The target was a manganese transport regulator from Eubacteriales: MIVSLRVLQNSGGGDMEQEREHEFRTLKGYDLSQSRPITYAMEDYLEMICRSCGENGFVRISSLSEQLHVKPSSTSKMMGHLKECGLVDYEKYGLVSPTQQGWKLGQYLLHRHEVLNRFFCLINHTEEELEQTEQIEHFMNRRTVDSIERLILQLESQGNEKTTCEE

The starting binder was an antibody Fv: VH: EVQLVQSGAEVKKPGSSVKVSCKASGGTFITFLFSWVRQAPGQGLEWMGVILPLFDTANYAQKFQGRVTITADESTSTAYMELSSLRSEDTAVYYCARANLFQGYKGALHYWGQGTLVTVSS VL: NFMLTQPHSVSESPGKTVTISCTRSSGSKIRVKYQWYQQRPGSAPTTVIYDNNKRPSGVPDRFSGSIDSSSNSASLTISGLKTEDEADYYCQSGYPLRNIIVFGGGTKLTVL

This is the structural model for those sequences.
Amino acid sequence: MIVSLRVLQNSGGGDMEQEREHEFRTLKGYDLSQSRPITYAMEDYLEMICRSCGENGFVRISSLSEQLHVKPSSTSKMMGHLKECGLVDYEKYGLVSPTQQGWKLGQYLLHRHEVLNRFFCLINHTEEELEQTEQIEHFMNRRTVDSIERLILQLESQGNEKTTCEE
Amino acid sequence: EVQLVQSGAEVKKPGSSVKVSCKASGGTFITFLFSWVRQAPGQGLEWMGVILPLFDTANYAQKFQGRVTITADESTSTAYMELSSLRSEDTAVYYCARANLFQGYKGALHYWGQGTLVTVSS
Amino acid sequence: NFMLTQPHSVSESPGKTVTISCTRSSGSKIRVKYQWYQQRPGSAPTTVIYDNNKRPSGVPDRFSGSIDSSSNSASLTISGLKTEDEADYYCQSGYPLRNIIVFGGGTKLTVL
């Protein structure tokens, strides 16, 4: 399957002989050592755009700025980045709409959220794990999300526990 | 305003096929999920399958696997359900219903078409 | 897949309160979300409750939904019954990750 953006694969070549047995890095340290085509902020903006387009298929920058509690200038800069990645069309008069690729990625982001939330609820025997899901979802790659989904489906076919997550 | 308008009633002979259309107005078509649900006279609602136009993928209830085909045409904002090898017990009202991937709850059928009566008789 | 069981019929007088049950068959421990649809004779269904307890715009607040996770069930409660509430009511659930939908058998509500 073609992903429209090539992931930059060669940000590596880092200092492997320098690494300690247990290399501890902050999230900032990992960000500096990796090349990512879409930032975590871009993912959050795209998800909000897809949710906010409603029946019209577009959303105003002013509305997004209010929902995200940021300045309109910050939202406008982010729209430029999303447009450069082919995820949104930036319409005249401050209107934004997802491209087809933007809609597809937006749906994947929602799917990832649902899978992780359901998984955490299943293993923790809780009704909702929204905060934990939101805190870690950006670090889950597609392969891991797919594997977790398959595990959930397997557990559902075997399960007899009443305390599982309903999402 | 969101509306789902279905094609008109049909009378079919056993062994033939029927294709029912569901034209959606309002909203962003590619974000919809369209389900087809039928109701035989005096009976309950029976889910047949769903299509996700964004991904051009369909999923069918096991009972209808092999006889039903659900498709979508973004250019006309229309979903279709085709049921083949018709039998008298396929006489029913056929409904399209939709959810949205991003609005409300996608597991719920938020809007329903008016229904299409398909009568299978010799 | 699981099954959803509803009583075949219920009846109650105008002004009173009725509760319609929906019980999921055993076998899966994954909790699910429930929807409720109203169908008047000769008409298409309409959604009165989704996501367990949420009402679409235009649905009166005398319609409420609840779940009981310990008994693997959901309930639709209609208070202040009106004659216009006489209809068939269907619960619905499914597996949203698989885009699978499951209907209950329906309950005929008579208001007299």
């Amino acid at each position: 399957m073609i992903v429209s953006l090539r992931v930059l694969q060669n940000s590596g070549g880092g200092d492997m002989e320098q690494e300690r047995e247990h290399e501890f890095r902050t999230l900032k340290g990992y960000d500096l050592s990796q090349s990512r085509p879409i930032t975590y902020a871009m993912e959050d903006y795209l998800e909000m755009i897809c949710r906010s387009c409603g029946e019209n298929g577009f959303v105003r920058i002013s509305s997004l700025s209010e929902q995200l509690h940021v300045k309109p200038s910050s939202t406008s800069k982010m729209m430029g980045h999303l447009k450069e990645c082919g995820l949104v069309d930036y319409e005249k008069y401050g209107l934004v709409s997802p491209t087809q690729q933007g809609w597809k990625l937006g749906q994947y982001l929602l799917h990832r959220h649902e899978v992780l939330n359901r998984f955490f609820c299943l293993i923790n025997h809780t009704e909702e794990e929204l905060e934990q899901t939101e805190q870690i979802e950006h670090f889950m790659n597609r392969r891991t999300v797919d594997s977790i989904e398959r595990l959930i489906l397997q557990l559902e076919s075997q399960g007899n526990e009443k305390t599982t997550c309903e999402e | 305003e969101v509306q789902l308008v279905q094609s008109g009633a049909e009378v079919k002979k056993p062994g033939s096929s029927v294709k029912v259309s569901c034209k959606a107005s309002g909203g962003t078509f590619i974000t919809f999920l369209f389900s087809w649900v039928r109701q035989a006279p005096g009976q309950g609602l029976e889910w047949m399958g769903v299509i996700l136009p964004l991904f051009d993928t369909a999923n069918y209830a096991q009972k209808f696997q092999g006889r039903v085909t659900i498709t979508a045409d973004e250019s006309t904002s229309t979903a279709y359900m085709e049921l083949s090898s018709l039998r008298s017990e396929d006489t029913a009202v056929y409904y399209c219903a939709r959810a949205n991937l991003f609005q409300g709850y996608k597991g719920a059928l938020h809007y329903w078409g008016q229904g299409t009566l398909v009568t299978v008789s010799s | 897949n699981f099954m959803l069981t509803q009583p075949h019929s219920v009846s109650e007088s105008p002004g009173k309160t009725v509760t319609i049950s929906c019980t999921r068959s055993s076998g899966s421990k994954i909790r699910v979300k429930y929807q409720w649809y109203q169908q008047r004779p000769g008409s298409a269904p309409t959604t009165v409750i989704y996501d367990n307890n949420k009402r679409p715009s235009g649905v009166p607040d005398r319609f409420s939904g609840s779940i009981d996770s310990s008994s693997n069930s959901a309930s639709l409660t209609i208070s202040g019954l009106k004659t216009e509430d006489e209809a068939d009511y269907y619960c619905q659930s499914g597996y949203p990750l698989r885009n699978i939908i499951v209907f209950g058998g329906g309950t005929k509500l008579t208001v007299l």

The site spanned a loop around Glu55, a helical patch around Trp103 and Gln107, and a more charged surface bearing Glu114, Arg118 and Glu156. The heavy chain mainly covered the first two, and the light chain most of the third. Antibody residues carry H: or L: for their chain and are numbered sequentially along it, while target residues have no prefix. All structures and binding effects here were computed, and none was measured.

Round 1 changed H:Leu101 to Ser, which was predicted to be very harmful. The leucine, in CDR-H3, had rested against Gln107, and the mutant could not be placed reliably on the target. A small polar side chain probably could not replace that packing.

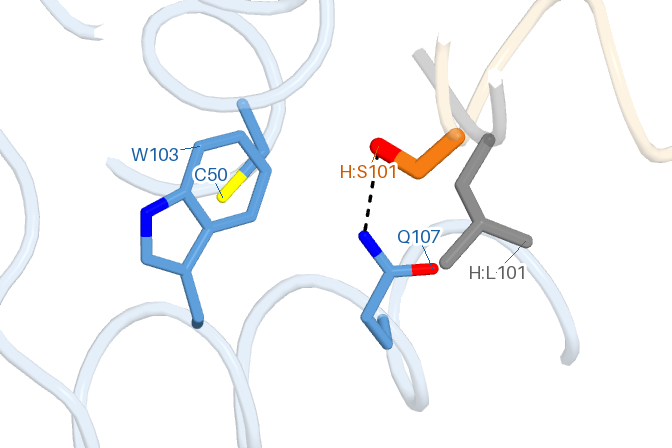
H:Leu101 (gray) to Ser (orange), with the target's Cys50, Trp103 and Gln107 in blue. In every panel, a dashed line is a polar contact in that particular model; some don't hold up in repeat predictions, and the text doesn't count them.

In round 2, H:Leu54 to Lys gave a far lower predicted affinity. This CDR-H2 leucine had lain against Trp103 and Lys104. No dependable pose emerged, but a positive charge beside Lys104 was presumably a poor exchange for hydrophobic contact.

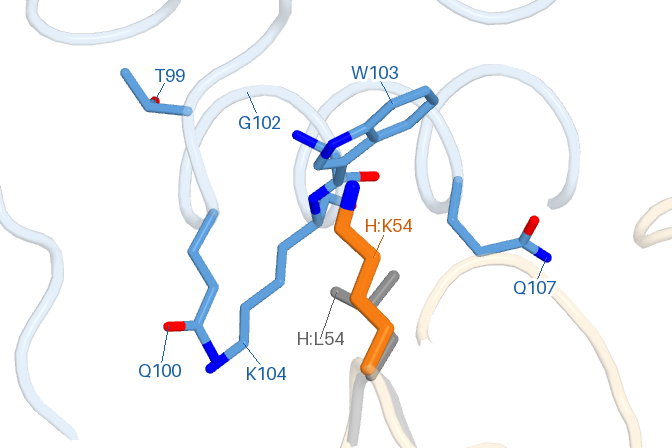
H:Leu54 to Lys, overlaid on the baseline pose near Trp103 and Lys104.

Round 3 combined H:Leu54 to Ile, H:Phe55 to Tyr and H:Leu101 to Lys, and was predicted to be strongly deleterious. The original residues had together covered Trp103, Lys104 and Gln107. Altered branching, an added hydroxyl or a new charge could each have disturbed that fit, and the uncertain model did not distinguish them.

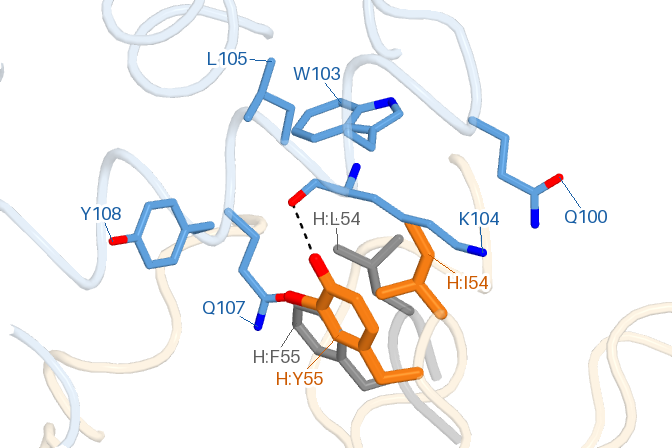
H:Phe55 to Tyr and H:Leu54 to Ile beside Trp103, Lys104 and Gln107.

With H:Gly27 to Asn, H:Arg98 to Tyr and L:Tyr95 to Asn in round 4, predicted affinity was much lower. Glu55 had been held by the glycine's backbone hydrogen bonds and the arginine's salt bridge, whereas L:Tyr95 only grazed Glu156. Loosening the hold on Glu55 was a plausible cause, though there was no trustworthy pose to confirm it.

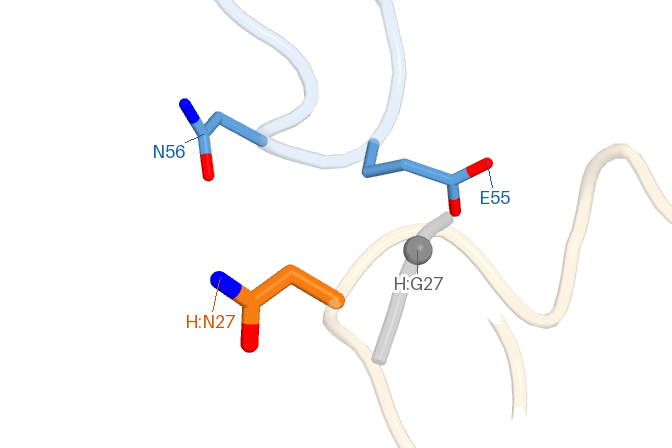
H:Gly27 to Asn, superimposed on the baseline pose by Glu55 and Asn56.

Round 5 took H:Phe102 to Val, a mutation predicted to be severely harmful. This CDR-H3 ring had nestled among Cys50, Trp103, Gly106, Gln107 and Leu110. Valine, though hydrophobic, was probably too short to fill that space, and the antibody lost its defined placement.

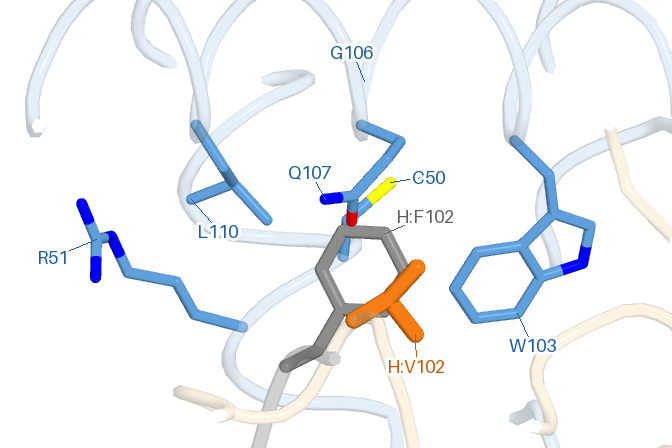
H:Phe102 to Val amid Cys50, Trp103, Gly106 and Leu110.

H:Phe102 to His, in round 6, was predicted to be highly deleterious. Histidine kept a flat ring, yet yielded no convincing complex. Taken with valine, this suggested that the hollow beside Trp103 needed both bulk and a nonpolar surface.

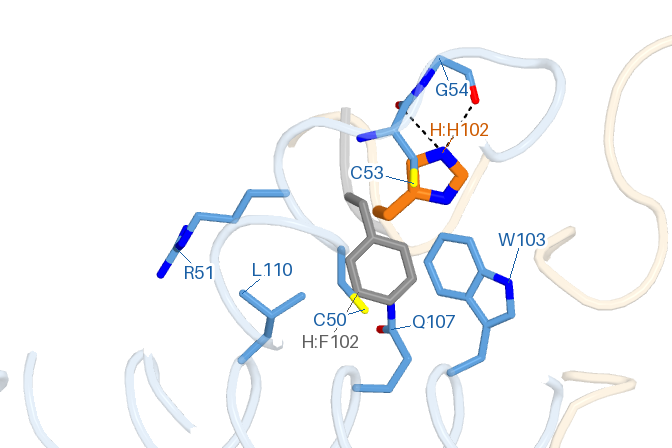
H:Phe102 to His near Cys50, Trp103 and Leu110.

Round 7 introduced L:Ile30 to His, L:Tyr95 to Arg and L:Leu97 to Arg, and predicted affinity came out far lower. The isoleucine had leaned on Glu156, and the leucine on Val115 and Arg118. Extra positive charge near Arg118 may have been repelled, although the new contacts could not be established.

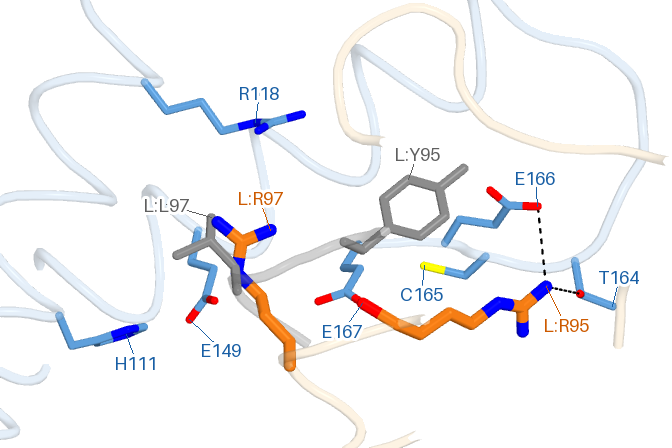
L:Leu97 to Arg and L:Tyr95 to Arg, with His111, Arg118 and Glu149.

In round 8, H:Phe102 to Met, L:Leu97 to Pro and L:Arg98 to Pro were together predicted to be very harmful. The set removed the ring beside Trp103 and the CDR-L3 side chains touching Val115, Arg118 and Leu153. Consecutive prolines might also have distorted that loop, but the pose was too uncertain to tell.

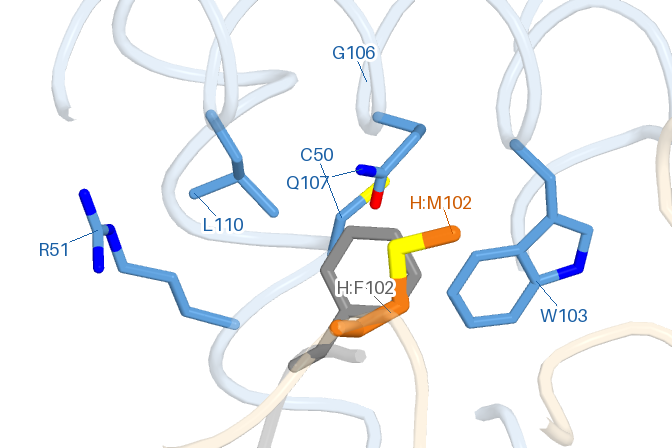
H:Phe102 to Met among Cys50, Trp103 and Gln107.

Round 9 made H:Leu54 to Glu, H:Phe102 to Leu and L:Val32 to Asn, with much lower predicted affinity. The valine had made no lasting contact, while both heavy-chain residues had packed against Trp103. That made them the likelier culprits, though no reliable structure resulted.

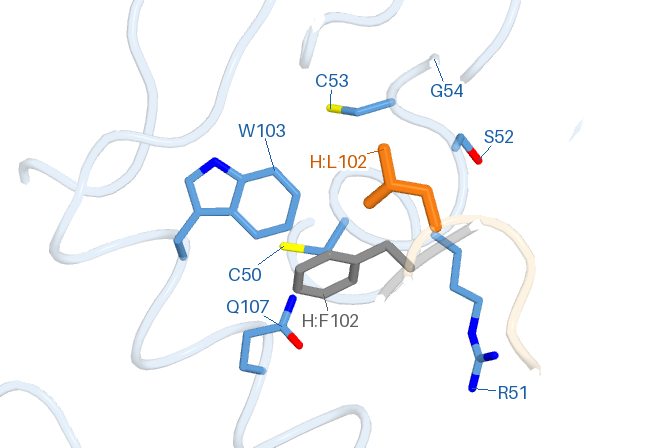
H:Phe102 to Leu beside Cys50, Gly54 and Trp103.

Round 10 changed H:Lys106 to Arg, which was predicted to be helpful, and this design became the baseline. The CDR-H3 lysine had formed a salt bridge with Glu114, whereas the arginine merely brushed Gln107. These contacts did not explain the gain.

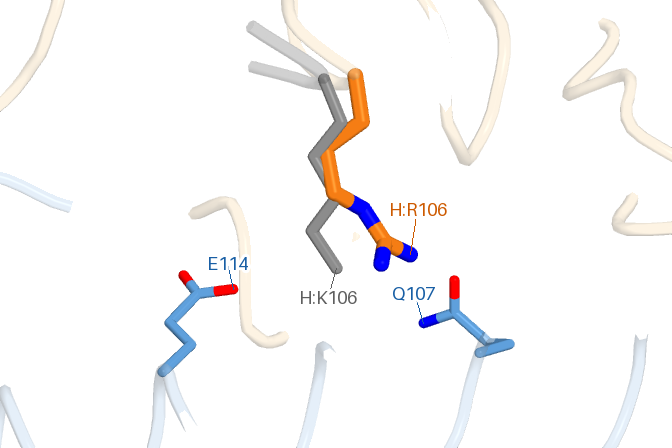
H:Lys106 to Arg with Gln107 and Glu114.

In round 11, H:Thr28 to Val, H:Gly104 to Tyr and L:Tyr95 to Asp gave a higher predicted affinity, and all three were carried forward. The CDR-H1 valine kept a backbone hydrogen bond to Glu55 but lost the threonine's side-chain bonds to the backbone of Glu55 and Gly57. The new tyrosine only skimmed Glu55. The aspartate, replacing a residue with no steady contact, formed a salt bridge with Arg118 despite lying near the like-charged Glu156.

The pose also shifted. L:Arg31 traded its salt bridge with Glu127 for one with Glu114, the L:Gly27 backbone bonded to Asn160, and L:Ile30 left Glu156. Better charge pairing may have driven the gain, but no single mutation could be credited.

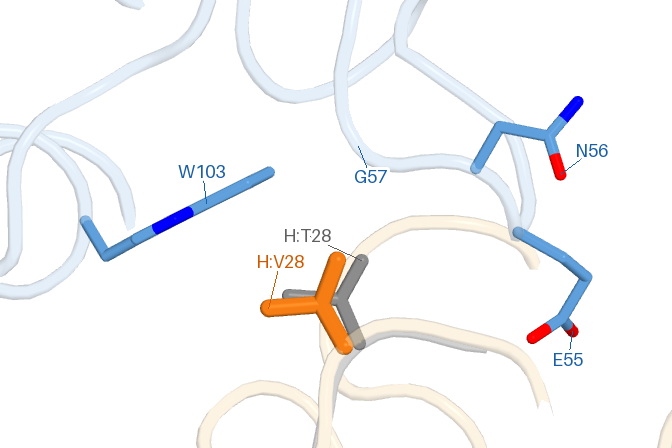
H:Thr28 to Val near Glu55, Gly57 and Trp103.

Round 12 brought H:Gln103 to Ser, H:Tyr104 to Glu and L:Lys29 to Arg, a set predicted to be neutral, so the baseline stayed. The heavy-chain positions gave up packing on Gly54 and a faint touch on Glu55. Meanwhile the new arginine grazed Glu127, and L:Arg31 bonded to that residue's backbone. These changes apparently mattered little or cancelled out.

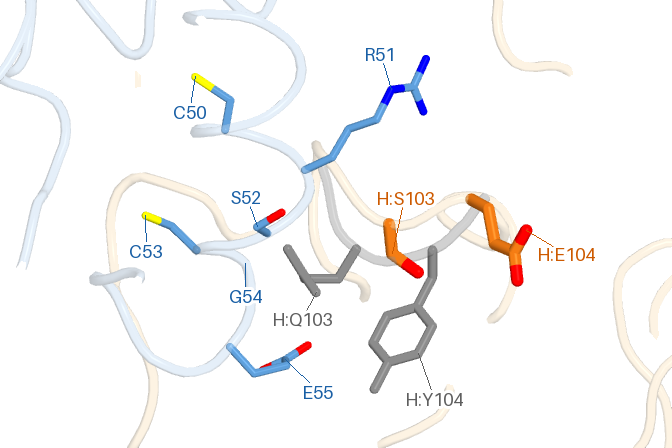
H:Gln103 to Ser and H:Tyr104 to Glu alongside Arg51, Gly54 and Glu55.

H:Thr31 to Ile, H:Leu54 to Phe and L:Arg98 to His, in round 13, were predicted to be strongly deleterious. The first two positions had pressed on Trp103, and the arginine had lain against Leu153 while pairing with Glu156. Crowding at the tryptophan or loss of the salt bridge could have been responsible, but the model settled on no clear arrangement.

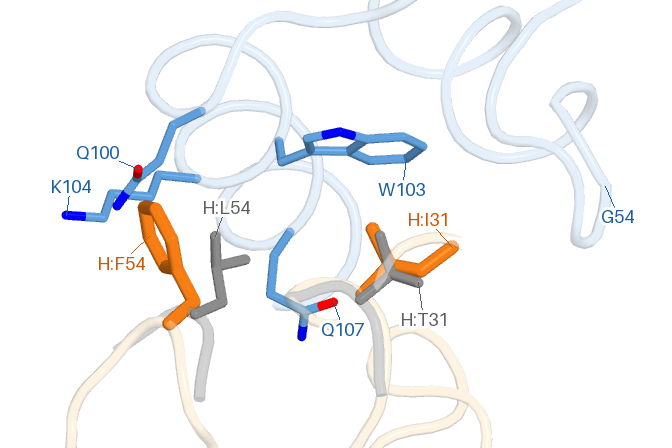
H:Leu54 to Phe and H:Thr31 to Ile, overlaid on the baseline pose by Trp103 and Lys104.

Round 14 combined H:Phe55 to Leu, H:Gln103 to Arg and L:Ser28 to Thr, which were predicted to be beneficial and entered the baseline. The leucine kept contact with Gln107 but released Lys104, and the arginine traded packing on Gly54 for light touches there and on Arg51, Cys53 and Glu55. The threonine preserved the serine's hydrogen bond and packing with Glu156. Elsewhere, H:Gly27 regained its backbone bond to Glu55, H:Leu54 reached Gln107 and L:Ile30 met Leu122, so the benefit may have come from better overall seating.

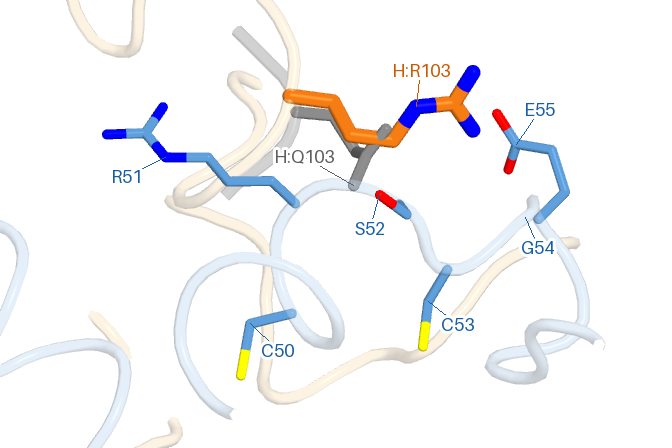
H:Gln103 to Arg beside Arg51, Cys53, Gly54 and Glu55.

After H:Gly27 to His, H:Leu55 to Ser and L:Val32 to Tyr in round 15, predicted affinity was lower. The histidine lay against Asn56 but lacked the backbone bond to Glu55, the serine scarcely reached Gln107, and the tyrosine found no stable partner. L:Thr28 also lost Glu156, and L:Ile30 lost Leu122. A new salt bridge from H:Arg106 to Glu114 apparently did not compensate.

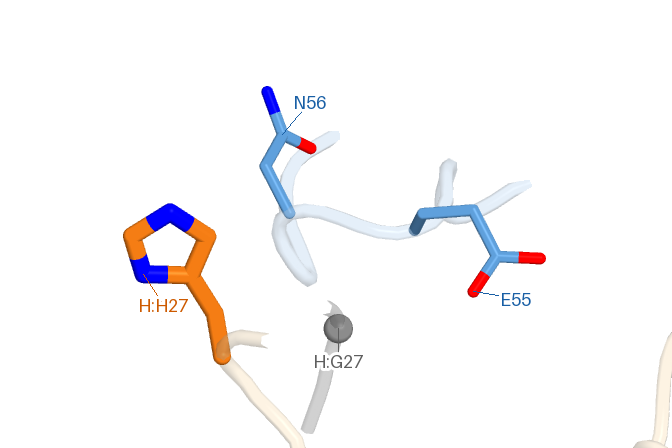
H:Gly27 to His near Glu55 and Asn56, with the baseline antibody laid onto the new pose.

Round 16 changed H:Gly26 to Lys, which was predicted to be harmless but no improvement, leaving the baseline in place. Both residues made only glancing contact with Glu55. H:Ile30 picked up Gln100 while H:Gly27 lost its backbone bond to Glu55, perhaps an even trade.

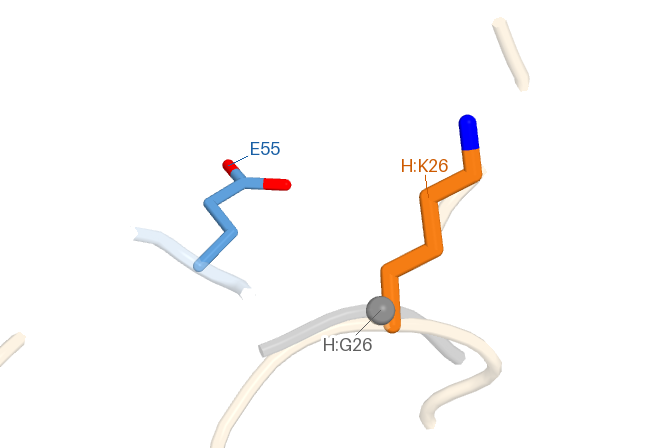
H:Gly26 to Lys next to Glu55.

In round 17, H:Arg98 to Gly, H:Phe102 to Ile and L:Leu97 to His left predicted affinity far lower. By then the arginine hardly reached Glu55, but the phenylalanine still filled its hollow and the leucine rested on Arg118. No credible pose was found. Earlier rounds pointed to the lost ring, though the other mutations may have contributed.

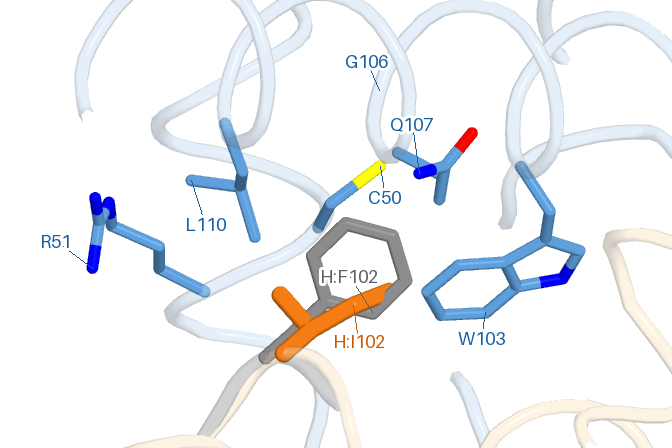
H:Phe102 to Ile, superimposed on the baseline pose among Cys50, Trp103 and Leu110.

The best design came from round 14 and carried H:Thr28 to Val, H:Phe55 to Leu, H:Gln103 to Arg, H:Gly104 to Tyr, H:Lys106 to Arg, L:Ser28 to Thr and L:Tyr95 to Asp. Its interface was confidently modelled, and its predicted affinity was far higher than at the start.

Its sequence was: VH: EVQLVQSGAEVKKPGSSVKVSCKASGGVFITFLFSWVRQAPGQGLEWMGVILPLLDTANYAQKFQGRVTITADESTSTAYMELSSLRSEDTAVYYCARANLFRYYRGALHYWGQGTLVTVSS VL: NFMLTQPHSVSESPGKTVTISCTRSSGTKIRVKYQWYQQRPGSAPTTVIYDNNKRPSGVPDRFSGSIDSSSNSASLTISGLKTEDEADYYCQSGDPLRNIIVFGGGTKLTVL

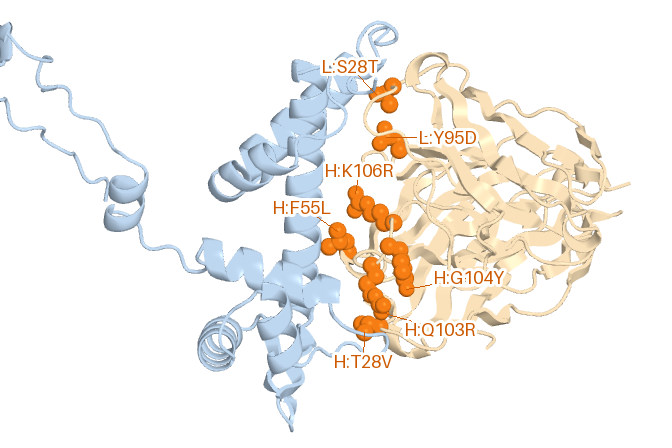
The final complex, with the target pale blue, the antibody pale orange and the mutated side chains as orange spheres.

Overall, the predictions favored hydrophobic packing around Trp103 and Gln107, with phenylalanine at H:102 and leucines at H:54 and H:101. Single mutations argued against a smaller or more polar residue at H:102, lysine at H:54 and serine at H:101. H:Val28, H:Ile30, H:Thr31 and H:Leu55 completed this patch, while H:Gly27 held Glu55 through its backbone.

On the light chain, where all the evidence came from combined mutations, the predictions favored complementary charges: L:Asp95 with Arg118, L:Arg31 with Glu114 and Glu128, and L:Arg98 with Glu156, which also accepted a hydrogen bond from L:Thr28. Nonpolar L:Ile30 and L:Leu97 supported them. The models disfavored sets that put extra arginines or prolines into CDR-L3 or enlarged H:31 and H:54 beside Trp103, and left more freedom at H:26, H:103, H:104 and L:29.